# Replacements in a nanobody against a Streptomyces DUF3291 protein

The target was a DUF3291 domain-containing protein from Streptomyces, possibly a single domain of it: MPTLPWLPGADRSAAAPAGATGPPLVMASRLELRSLWSVPRFLLLSLVVLRQVRRSPGLIGTSLRAEPLKRTFWTLSAWRDQEALNTFDRTDPHARHVRRLGPGMRGSAFVFWSTERDQLPVTWDEARQRLDEQVNKETQGT

The starting nanobody, numbered sequentially along its chain, was: EVQLVESGGGVVQPGGSLRLSCVASRIISIFSTKAWYRQTPGNQRDWLATINFFGNAKYADSVKGRFTVSRDNAKNTVYLQMNSLRPEDTALYYCRDFGGDYWGQGTLVTVSS

In silico complex, binder last:
């Protein structure tokens, strides 16, 4: 399983920066494509998104995992606070690439939790466990 | 403090249409799954539809084919297009965010002749 190891972001410092509006926020996701034919395009676009993410204000760090034969991709990122993440999600080119990916997506799950900077990076085992719990919560609400 | 605001409810005749909106505040992530529910007096909230970040939607059998959920991530807004409305669709309609378990206050839809 190819894993891009933890890459530090612009806000990598262990000390909380001035202007943070809360504790660090971790986001993890599992993204599933409809078809194996979508994998090469998804990987190409993910490199563009990764470049944008790494330059985003407030990013502490990020990691990616890929299961291309299962059409499944995993993201993990830690942000200074919720505001930093929300600013990123509305910034081109990420917003533009998300719209282009939508038709090829079979499913997605996102999970969020707060942590301390000295507990980063979180393990992929923890991230996957939290993603499974989130999927269960969303399924039980239906 | 209100984090989700539903709007677009009103009175409509059977067979009519309404479009509900749910505007999420800035602290609510656009990445999280959103859903629509409805509630009649004395009953639990019934799930209607769920939509993920990429726009993949699921529907309860009772509304499949009549209701369409959509989202505009730039506005942090989720919509429910309700067509072919029936008197039994009369309810208080709620928006839910799964990321932080937030609920709106609801918007009333009344379907009567």
């Amino acid at each position: 399983m190819p894993t891009l190891p933890w890459l530090p972001g612009a806000d990598r410092s262990a000390a909380a920066p001035a202007g943070a509006t809360g504790p660090p926020l971790v986001m993890a996701s599992r993204l599933e494509l409809r078809s194996l034919w979508s994998v090469p395009r998804f990987l190409l676009l993910s490199l563009v998104v990764l470049r944008q993410v790494r330059r985003s204000p407030g990013l502490i760090g990020t990691s990616l995992r890929a299961e291309p034969l299962k059409r499944t991709f995993w993201t993990l990122s830690a942000w200074r606070d919720q505001e930093a993440l929300n600013t990123f999600d509305r910034t081109d080119p990420h917003a533009r690439h998300v719209r282009r990916l939508g038709p090829g997506m079979r499913g997605s799950a996102f999970v969020f939790w707060s942590t301390e900077r000295d507990q980063l990076p979180v393990t992929w085992d923890e991230a996957r466990q939290r993603l499974d719990e989130q999927v269960n919560k969303e399924t039980q609400g239906t | 403090e209100v984090q989700l605001v539903e709007s677009g409810g009103g009175v409509v005749q059977p067979g009519g249409s309404l479009r509900l909106s749910c505007v999420a505040s800035r602290i609510i992530s656009i990445f999280s799954t959103k859903a629509w529910y409805r509630q009649t007096p004395g009953n639990q909230r019934d799930w209607l539809a769920t939509i993920n970040f990429f726009g993949n939607a699921k529907y309860a059998d009772s509304v499949k084919g009549r209701f369409t959920v959509s989202r505009d991530n730039a506005k942090n807004t989720v919509y429910l297009q309700m067509n072919s409305l029936r008197p039994e669709d009369t309810a208080l309609y709620y928006c839910r965010d799964f990321g932080g378990d937030y609920w709106g206050q609801g918007t009333l839809v009344t379907v009567s002749s």

All structures, and all judgments of whether a replacement helped, harmed or preserved binding, were computed rather than measured.

## Trial 1: F54H

The replacement F54H, in CDR2, made the nanobody less likely to bind than the starting design, by the model. The binder's Phe54 had lain in a largely nonpolar patch formed by the target's Leu31, Val98, Leu101, Gly102, Met105 and Ser108. Histidine stayed against Met105 and formed a hydrogen bond with Ser108, but gave up the rest of the patch. Nearby, the binder's Asn52 and Asn56 lost their respective hydrogen bonds to the target's Ser108 and Met105 backbone.

The smaller, more polar ring probably buried too little hydrophobic surface for its new hydrogen bond to compensate. The starting design remained the incumbent, the best design so far and the basis for the next trial.

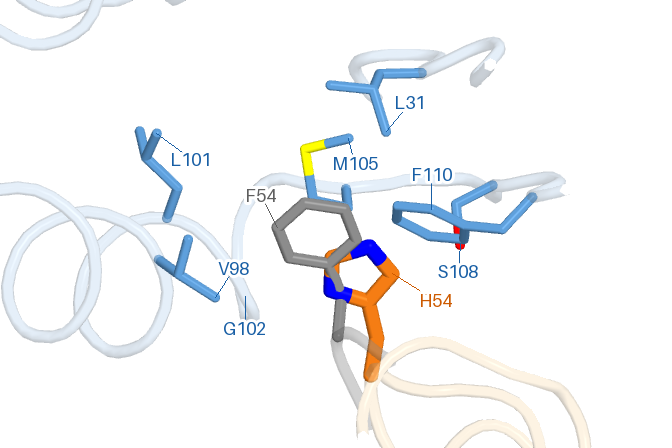
F54H is shown with the old side chain in gray, the new one in orange and target residues, including Leu31, Val98, Met105 and Ser108, in blue. In every panel, a dashed line is a polar contact in that particular model; the text counts only contacts that most of the models share.

## Trial 2: F53N

With F53N, at the neighboring CDR2 position, the model judged binding less likely than for the incumbent. The binder's Phe53 had rested against the target's Val98 and Phe110. Asparagine kept the Phe110 contact and hydrogen-bonded to the target's Ser108, but no longer reached Val98. Farther away, the binder's Ile27 gained contact with the target's Asn86, while the salt bridge from the binder's Asp101 to the target's Lys137 disappeared. Trading nonpolar contact for a hydrogen bond again appeared unfavorable, and Phe53 was retained.

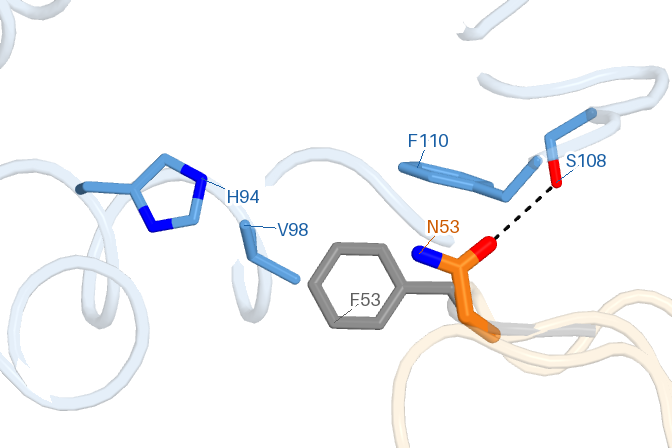
F53N is shown with the target's His94, Val98, Ser108 and Phe110.

## Trial 3: N52A, F98I and D101N

Combining N52A in CDR2 with F98I and D101N in CDR3 lowered the predicted likelihood of binding. Alanine could not reproduce the hydrogen bond from the binder's Asn52 to the target's Ser108. The binder's Phe98 had lain against the target's Lys137 and Glu138, with a backbone hydrogen bond to Lys137, whereas isoleucine kept only the Glu138 contact. Neutral Asn101 lost the salt bridge to that same lysine, and the binder's Trp47 parted from the target's Thr142. Any of these losses could have mattered, and none of the replacements was kept.

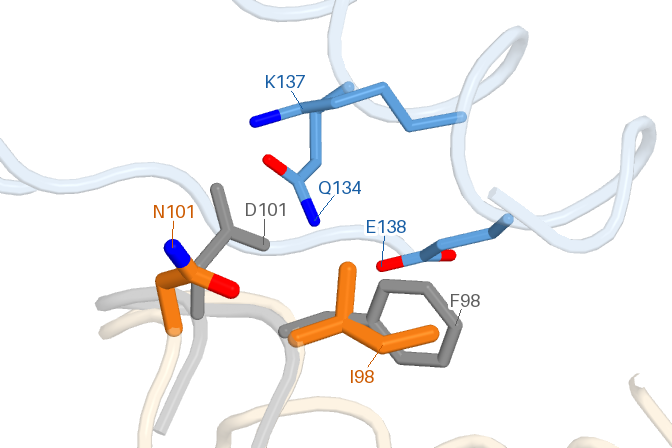
F98I and D101N are shown beside the target's Gln134, Lys137 and Glu138.

## Trial 4: I27V, N56R and F98K

A variant carrying I27V in CDR1, N56R in CDR2 and F98K in CDR3 was far less likely to bind than the incumbent, by the model. The binder's position 27 only grazed the target with either side chain. Its Arg56, however, lost the hydrogen bond that asparagine had made to the target's Met105 backbone, and brought a positive charge near the target's Arg34. The binder's Lys98 found no lasting partner, and its Asp101 lost the salt bridge to the target's Lys137.

Charge repulsion and a loosened CDR3 were both plausible causes, though the trial could not separate them. The incumbent stood.

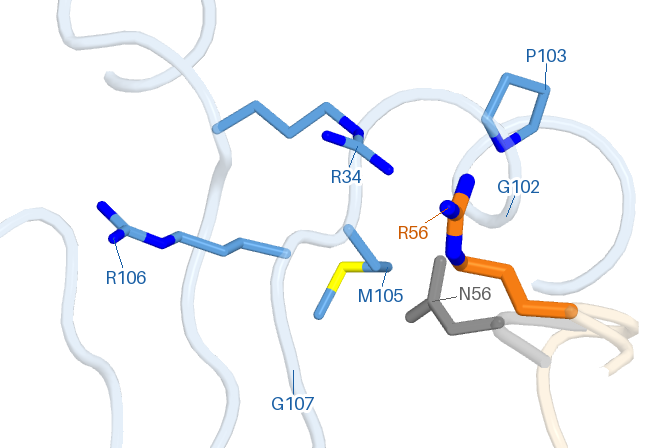
N56R is shown with target residues including Arg34, Met105 and Arg106.

## Trial 5: I27S, S32Y and F98Q

Predicted binding became much less likely when I27S and S32Y in CDR1 were joined by F98Q in CDR3. The binder's Ser27 lost isoleucine's marginal contacts, while its Tyr32 lay against the target's Phe112, as serine had. Gln98 in the binder touched the target's Glu138 but let go of Lys137, which also lost its salt bridge to the binder's Asp101. The weakened hold on Lys137 echoed the earlier variants at position 98, although the bulk of tyrosine might also have contributed. The set was discarded.

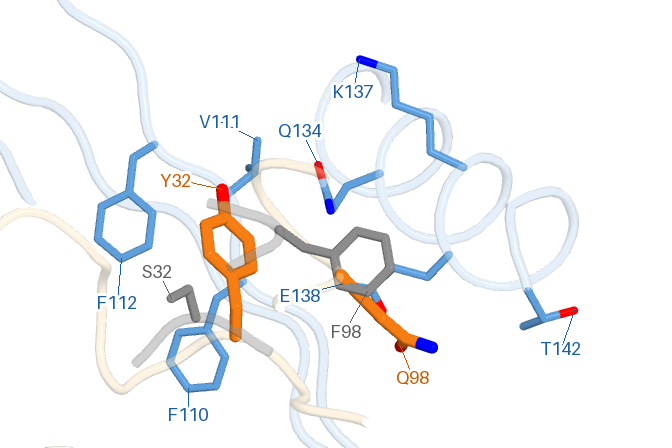
F98Q and S32Y are shown with target residues including Phe112, Lys137 and Glu138.

## Trial 6: T33K

By the model, T33K in CDR1 left the nanobody less likely to bind. The binder's Thr33 had touched and hydrogen-bonded to the target's Glu138, and lysine formed a salt bridge with it. Yet the nanobody shifted on the target. The binder's Ile27, Ile28 and Asn56 gained contacts, while its Ser29, Asn52 and Asp101 lost their respective links to the target's Phe112, Ser108 and Lys137.

The long side chain may have been accommodated only by moving the rest of the interface, at a cost that outweighed the attractive charge pair. The incumbent was unchanged.

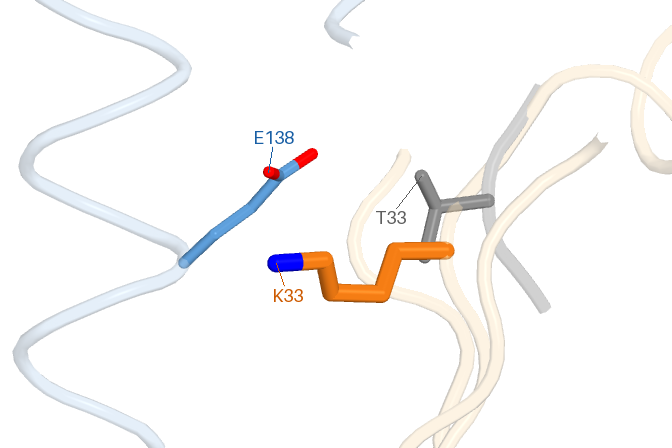
T33K is shown next to the target's Glu138.

## Trial 7: R26L

R26L, in CDR1, gave a design that the model considered less likely to bind than the incumbent. The binder's Arg26 had formed a salt bridge with the target's Glu83 and a backbone hydrogen bond to its Asn86. Leucine made neither, and instead lay against the target's Asn86, Asp89 and Phe112 in a different binding orientation. This suggested that the polar links had helped to position the starting design, so their loss was not repaid by new nonpolar contact. Arg26 stayed.

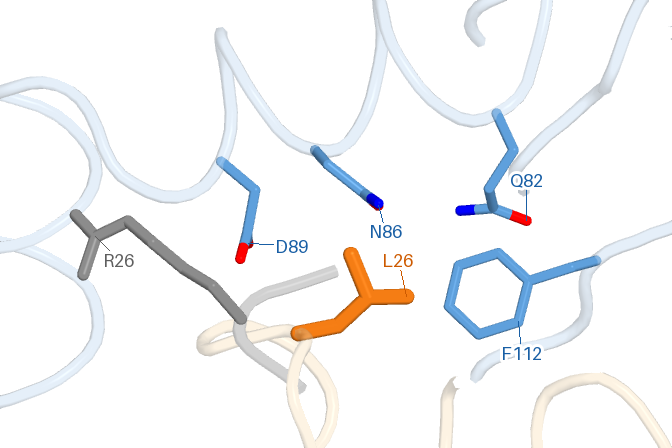
R26L is shown with the target's Gln82, Asn86, Asp89 and Phe112, with the old binder superimposed on the new pose.

## Trial 8: F98R

On its own, F98R in CDR3 made binding far less likely in the model. Arginine kept contact with the target's Glu138, and both it and the binder's Arg96 gained hydrogen bonds to the target's Thr142 backbone. However, the target's Lys137 lost its links to the binder's positions 98 and 101, and the binder's Trp47 no longer touched Thr142.

This trial isolated position 98. Every variant that replaced Phe98 had lost contact with Lys137, suggesting that the flat, uncharged ring suited the lysine's hydrocarbon stem and helped to hold CDR3 beside it. The incumbent kept its phenylalanine.

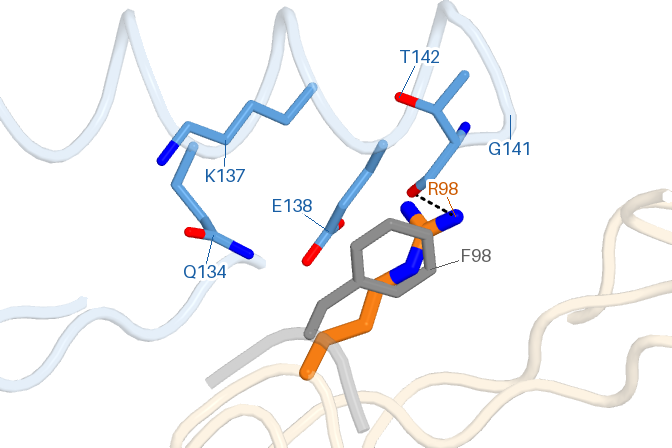
F98R is shown with target residues including Lys137, Glu138 and Thr142.

## Trial 9: R26Y, I27T and T33F

The CDR1 replacements R26Y, I27T and T33F together sharply reduced the modelled likelihood of binding. In the incumbent, Arg26 had engaged the target's Glu83 and Asn86, Ile27 had brushed the target's Gln82 and Asn86, and Thr33 had hydrogen-bonded to the target's Glu138. The variant could not be placed reliably on the target, so no new contacts were available to explain the result. Exchanging polar side chains for bulky rings may have disturbed the loop's fit. Nothing was carried forward.

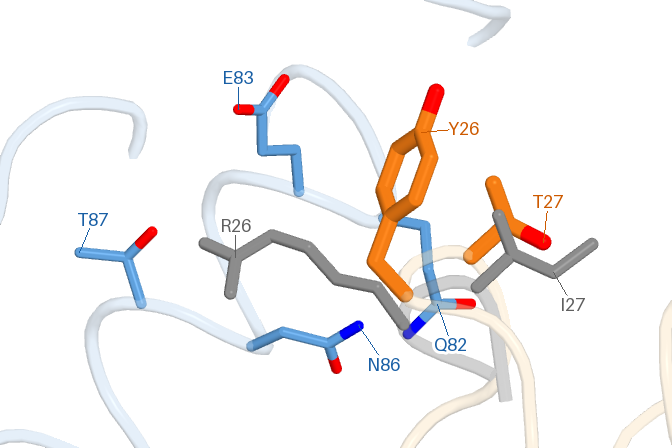
R26Y and I27T are shown with the target's Gln82, Glu83, Asn86 and Thr87.

## Trial 10: S29I, S32G and F54T

With S29I and S32G in CDR1 and F54T in CDR2, the nanobody was far less likely to bind, according to the model. The binder's Ser29 and Ser32 had both touched the target's Phe112, and its Phe54 had covered the patch around the target's Val98 and Met105. No dependable arrangement of the new complex emerged. Loss of the Phe54 ring was a reasonable suspect, given trial 1, but the individual effects were unresolved. The starting design continued as incumbent.

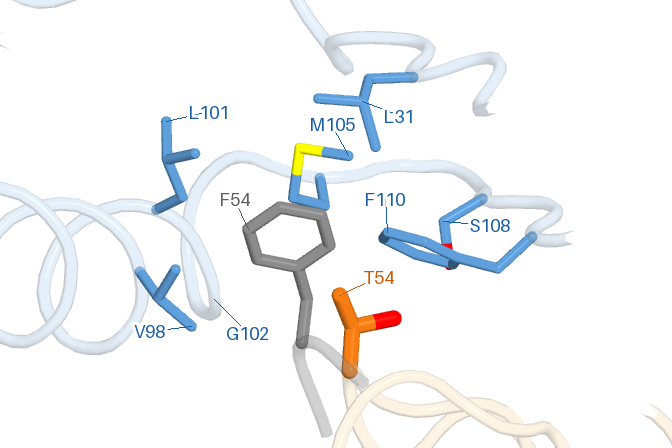
F54T is shown with target residues including Leu31, Val98, Leu101 and Met105.

## Trial 11: S32G

Taken alone, S32G in CDR1 made the nanobody more likely to bind, by the model. The binder's Ser32 had rested against the target's Phe112, whereas glycine only skimmed it, and the binder's Asn52 lost its hydrogen bond to the target's Ser108. These changes did not explain the gain. Glycine permits backbone angles that other residues disfavor, and may have let the loop settle with less strain.

The S32G design became the incumbent. Its result also showed that the combination in trial 10 had concealed a replacement that was favorable by itself.

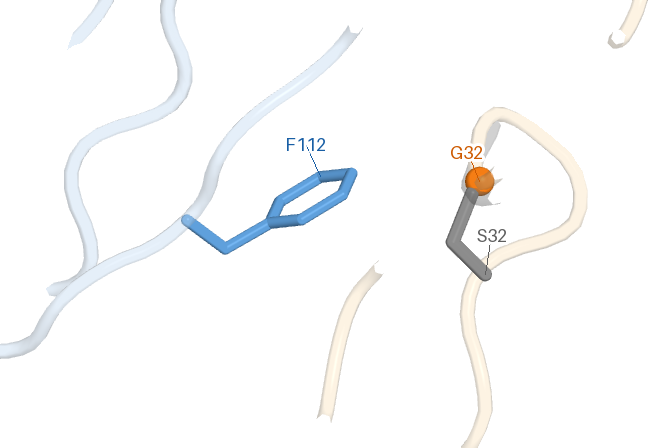
S32G is shown beside the target's Phe112.

## Trial 12: I30R, T33D and N52D

Adding I30R and T33D in CDR1 and N52D in CDR2 raised the predicted likelihood of binding above that of the S32G incumbent. The binder's Ile30 had touched the target's Asp89 and made a backbone hydrogen bond to it. Arginine formed a salt bridge with that aspartate, although it also lay against the target's similarly charged Arg90. The binder's Asp52 hydrogen-bonded to the side chain and backbone of the target's Ser108, which asparagine had only grazed in the incumbent.

The binder's Asp33 stayed against the target's Glu138 but exchanged a hydrogen bond for a close approach of negative charges. In the binder's framework, Tyr37 moved its hydrogen bonding from the backbone of the target's Gly141 to that of Glu138 and Gln140, and Gln44 reached the target's Thr142. The binder's Phe53 and Phe98 lost their respective links to the target's Phe110 and Gln134.

The new polar interactions plausibly outweighed the repulsions and losses, but no single replacement could be credited. All three passed into the new incumbent.

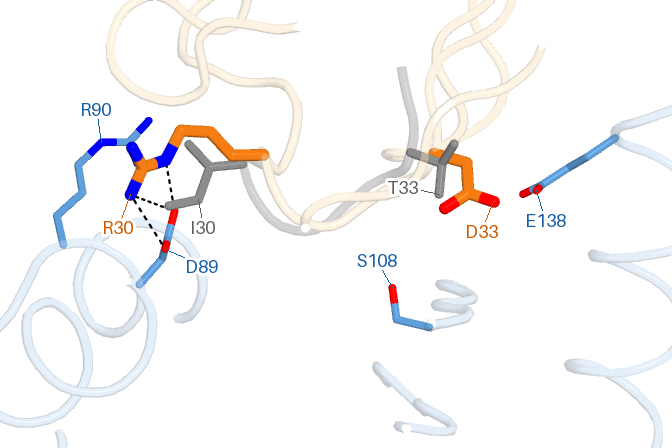
I30R and T33D are shown with the target's Asp89, Arg90, Ser108 and Glu138.

## Trial 13: F54H

When F54H was made in CDR2 of this incumbent, the model found binding less likely. The binder's Phe54 had been resting against the target's Gly102, Met105 and Ser108. Histidine touched the target's Met105 and Gly107 and hydrogen-bonded to Ser108, but left Gly102. Among other adjustments, the binder's Phe31 traded contact with the target's Met27 for Val98. The same outcome in two backgrounds strengthened the inference that this site preferred a nonpolar ring, and Phe54 was kept.

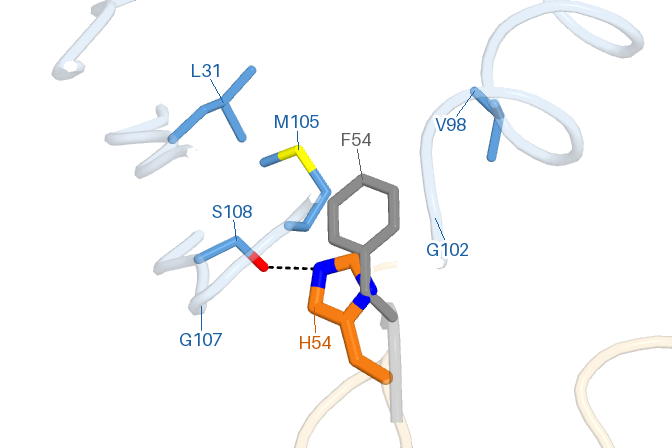
F54H is shown with target residues including Gly102, Met105, Gly107 and Ser108.

## Trial 14: R26I

R26I in CDR1 left the nanobody about as likely to bind as the incumbent, by the model. In this background the binder's Arg26 made a backbone hydrogen bond to the target's Asn86, but sat near the target's positive Arg90 and lacked the earlier salt bridge to Glu83. Isoleucine made only glancing contact with Asn86 and Arg90. Relief of repulsion may have offset the lost hydrogen bond, and unlike in trial 7 there was no salt bridge to forfeit. The replacement was not adopted.

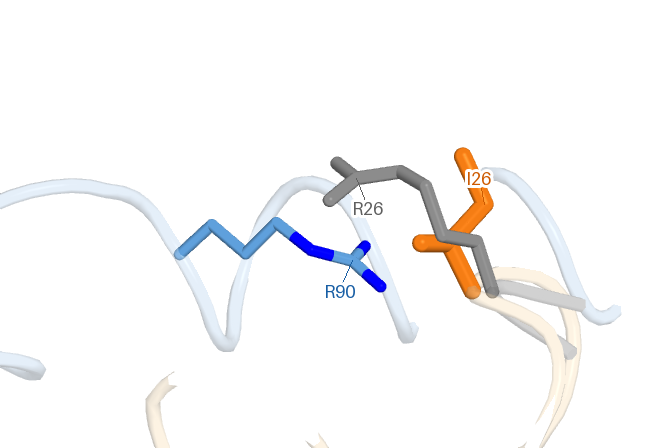
R26I is shown near the target's Arg90.

## Trial 15: S29H

The predicted likelihood of binding was essentially unchanged by S29H in CDR1. The binder's Ser29 had touched the target's Phe112. Histidine also reached the target's Leu85, Asn86 and Asp89, with a backbone hydrogen bond to Asn86, and the binder's Arg30 engaged Asp89 more extensively. Meanwhile, the binder's Tyr37 and Asn56 lost hydrogen bonds to the target's Glu138 backbone and Arg34, respectively. Local gains seemed to be balanced by losses elsewhere, and the incumbent retained Ser29.

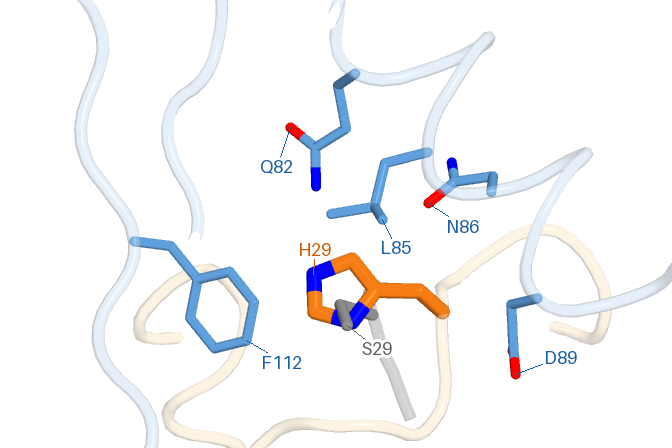
S29H is shown with the target's Gln82, Leu85, Asn86, Asp89 and Phe112.

## Trial 16: N56T

After N56T in CDR2, the model rated binding about as likely as before. The binder's Asn56 had hydrogen-bonded to the target's Arg34 and to the backbone of its Met105 and Arg106. Threonine preserved only the Arg106 bond. The others may have been worth little on balance, since water can satisfy such polar groups when they are exposed. The incumbent was left as it stood.

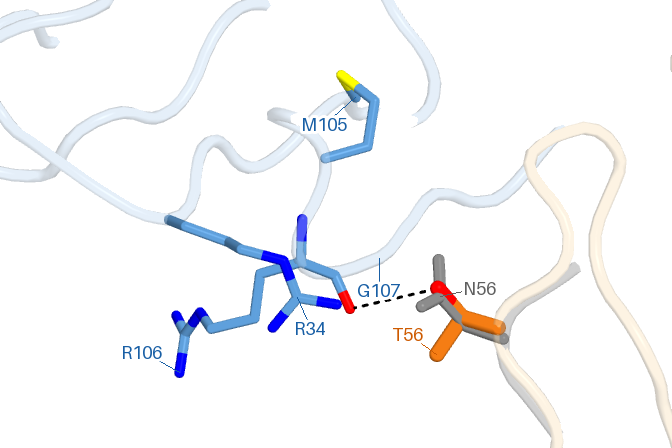
N56T is shown with the target's Arg34, Met105, Arg106 and Gly107.

## The design carrying I30R, S32G, T33D and N52D

The best design overall was the incumbent established in trial 12. By the model, it was far more likely to bind than the starting nanobody, and its interface was predicted with confidence.

Its sequence was: EVQLVESGGGVVQPGGSLRLSCVASRIISRFGDKAWYRQTPGNQRDWLATIDFFGNAKYADSVKGRFTVSRDNAKNTVYLQMNSLRPEDTALYYCRDFGGDYWGQGTLVTVSS

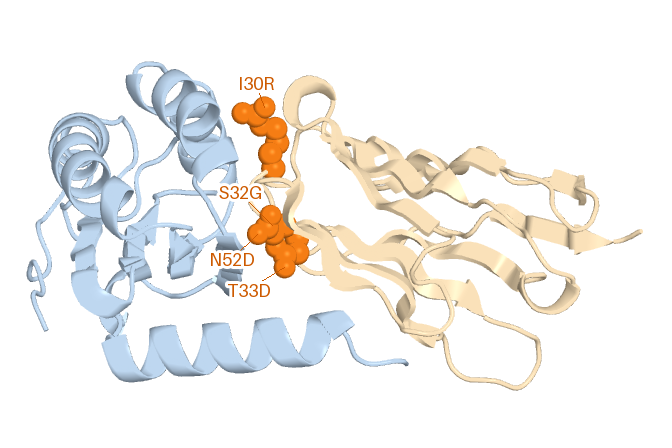
The whole final complex is shown with the target in pale blue, the binder in pale orange and the side chains that differ from the start as orange spheres.

## What the predictions favored against this target

The predictions favored aromatic, nonpolar side chains at the binder's positions 53 and 54, facing the target's surface around Val98 and Met105, and at the binder's position 98, beside the target's Lys137 and Glu138. Single replacements supported each of these. The binder's Phe31 lay among the target's Met27, Asp89, His94 and Phe110, but was never varied.

Around these rings, the model preferred glycine at the binder's position 32 and, as a group, Arg30, Asp33 and Asp52. Arg30 paired with the target's Asp89, and Asp52 hydrogen-bonded to the target's Ser108. The salt bridge from the binder's Asp101 to the target's Lys137 also looked worth preserving, because many poorer variants lost it, although Asp101 was never replaced alone. In the best design, the binder's positions 26, 29 and 56 tolerated isoleucine, histidine and threonine, respectively.

The changes to avoid, by these predictions, were polar or charged replacements of the binder's Phe53, Phe54 or Phe98, lysine and perhaps other large residues at its position 33, and possibly a positive charge facing the target's Arg34. A new hydrogen bond or salt bridge did not by itself make predicted binding more likely, particularly when it came at the expense of an aromatic contact or shifted the nanobody on the target.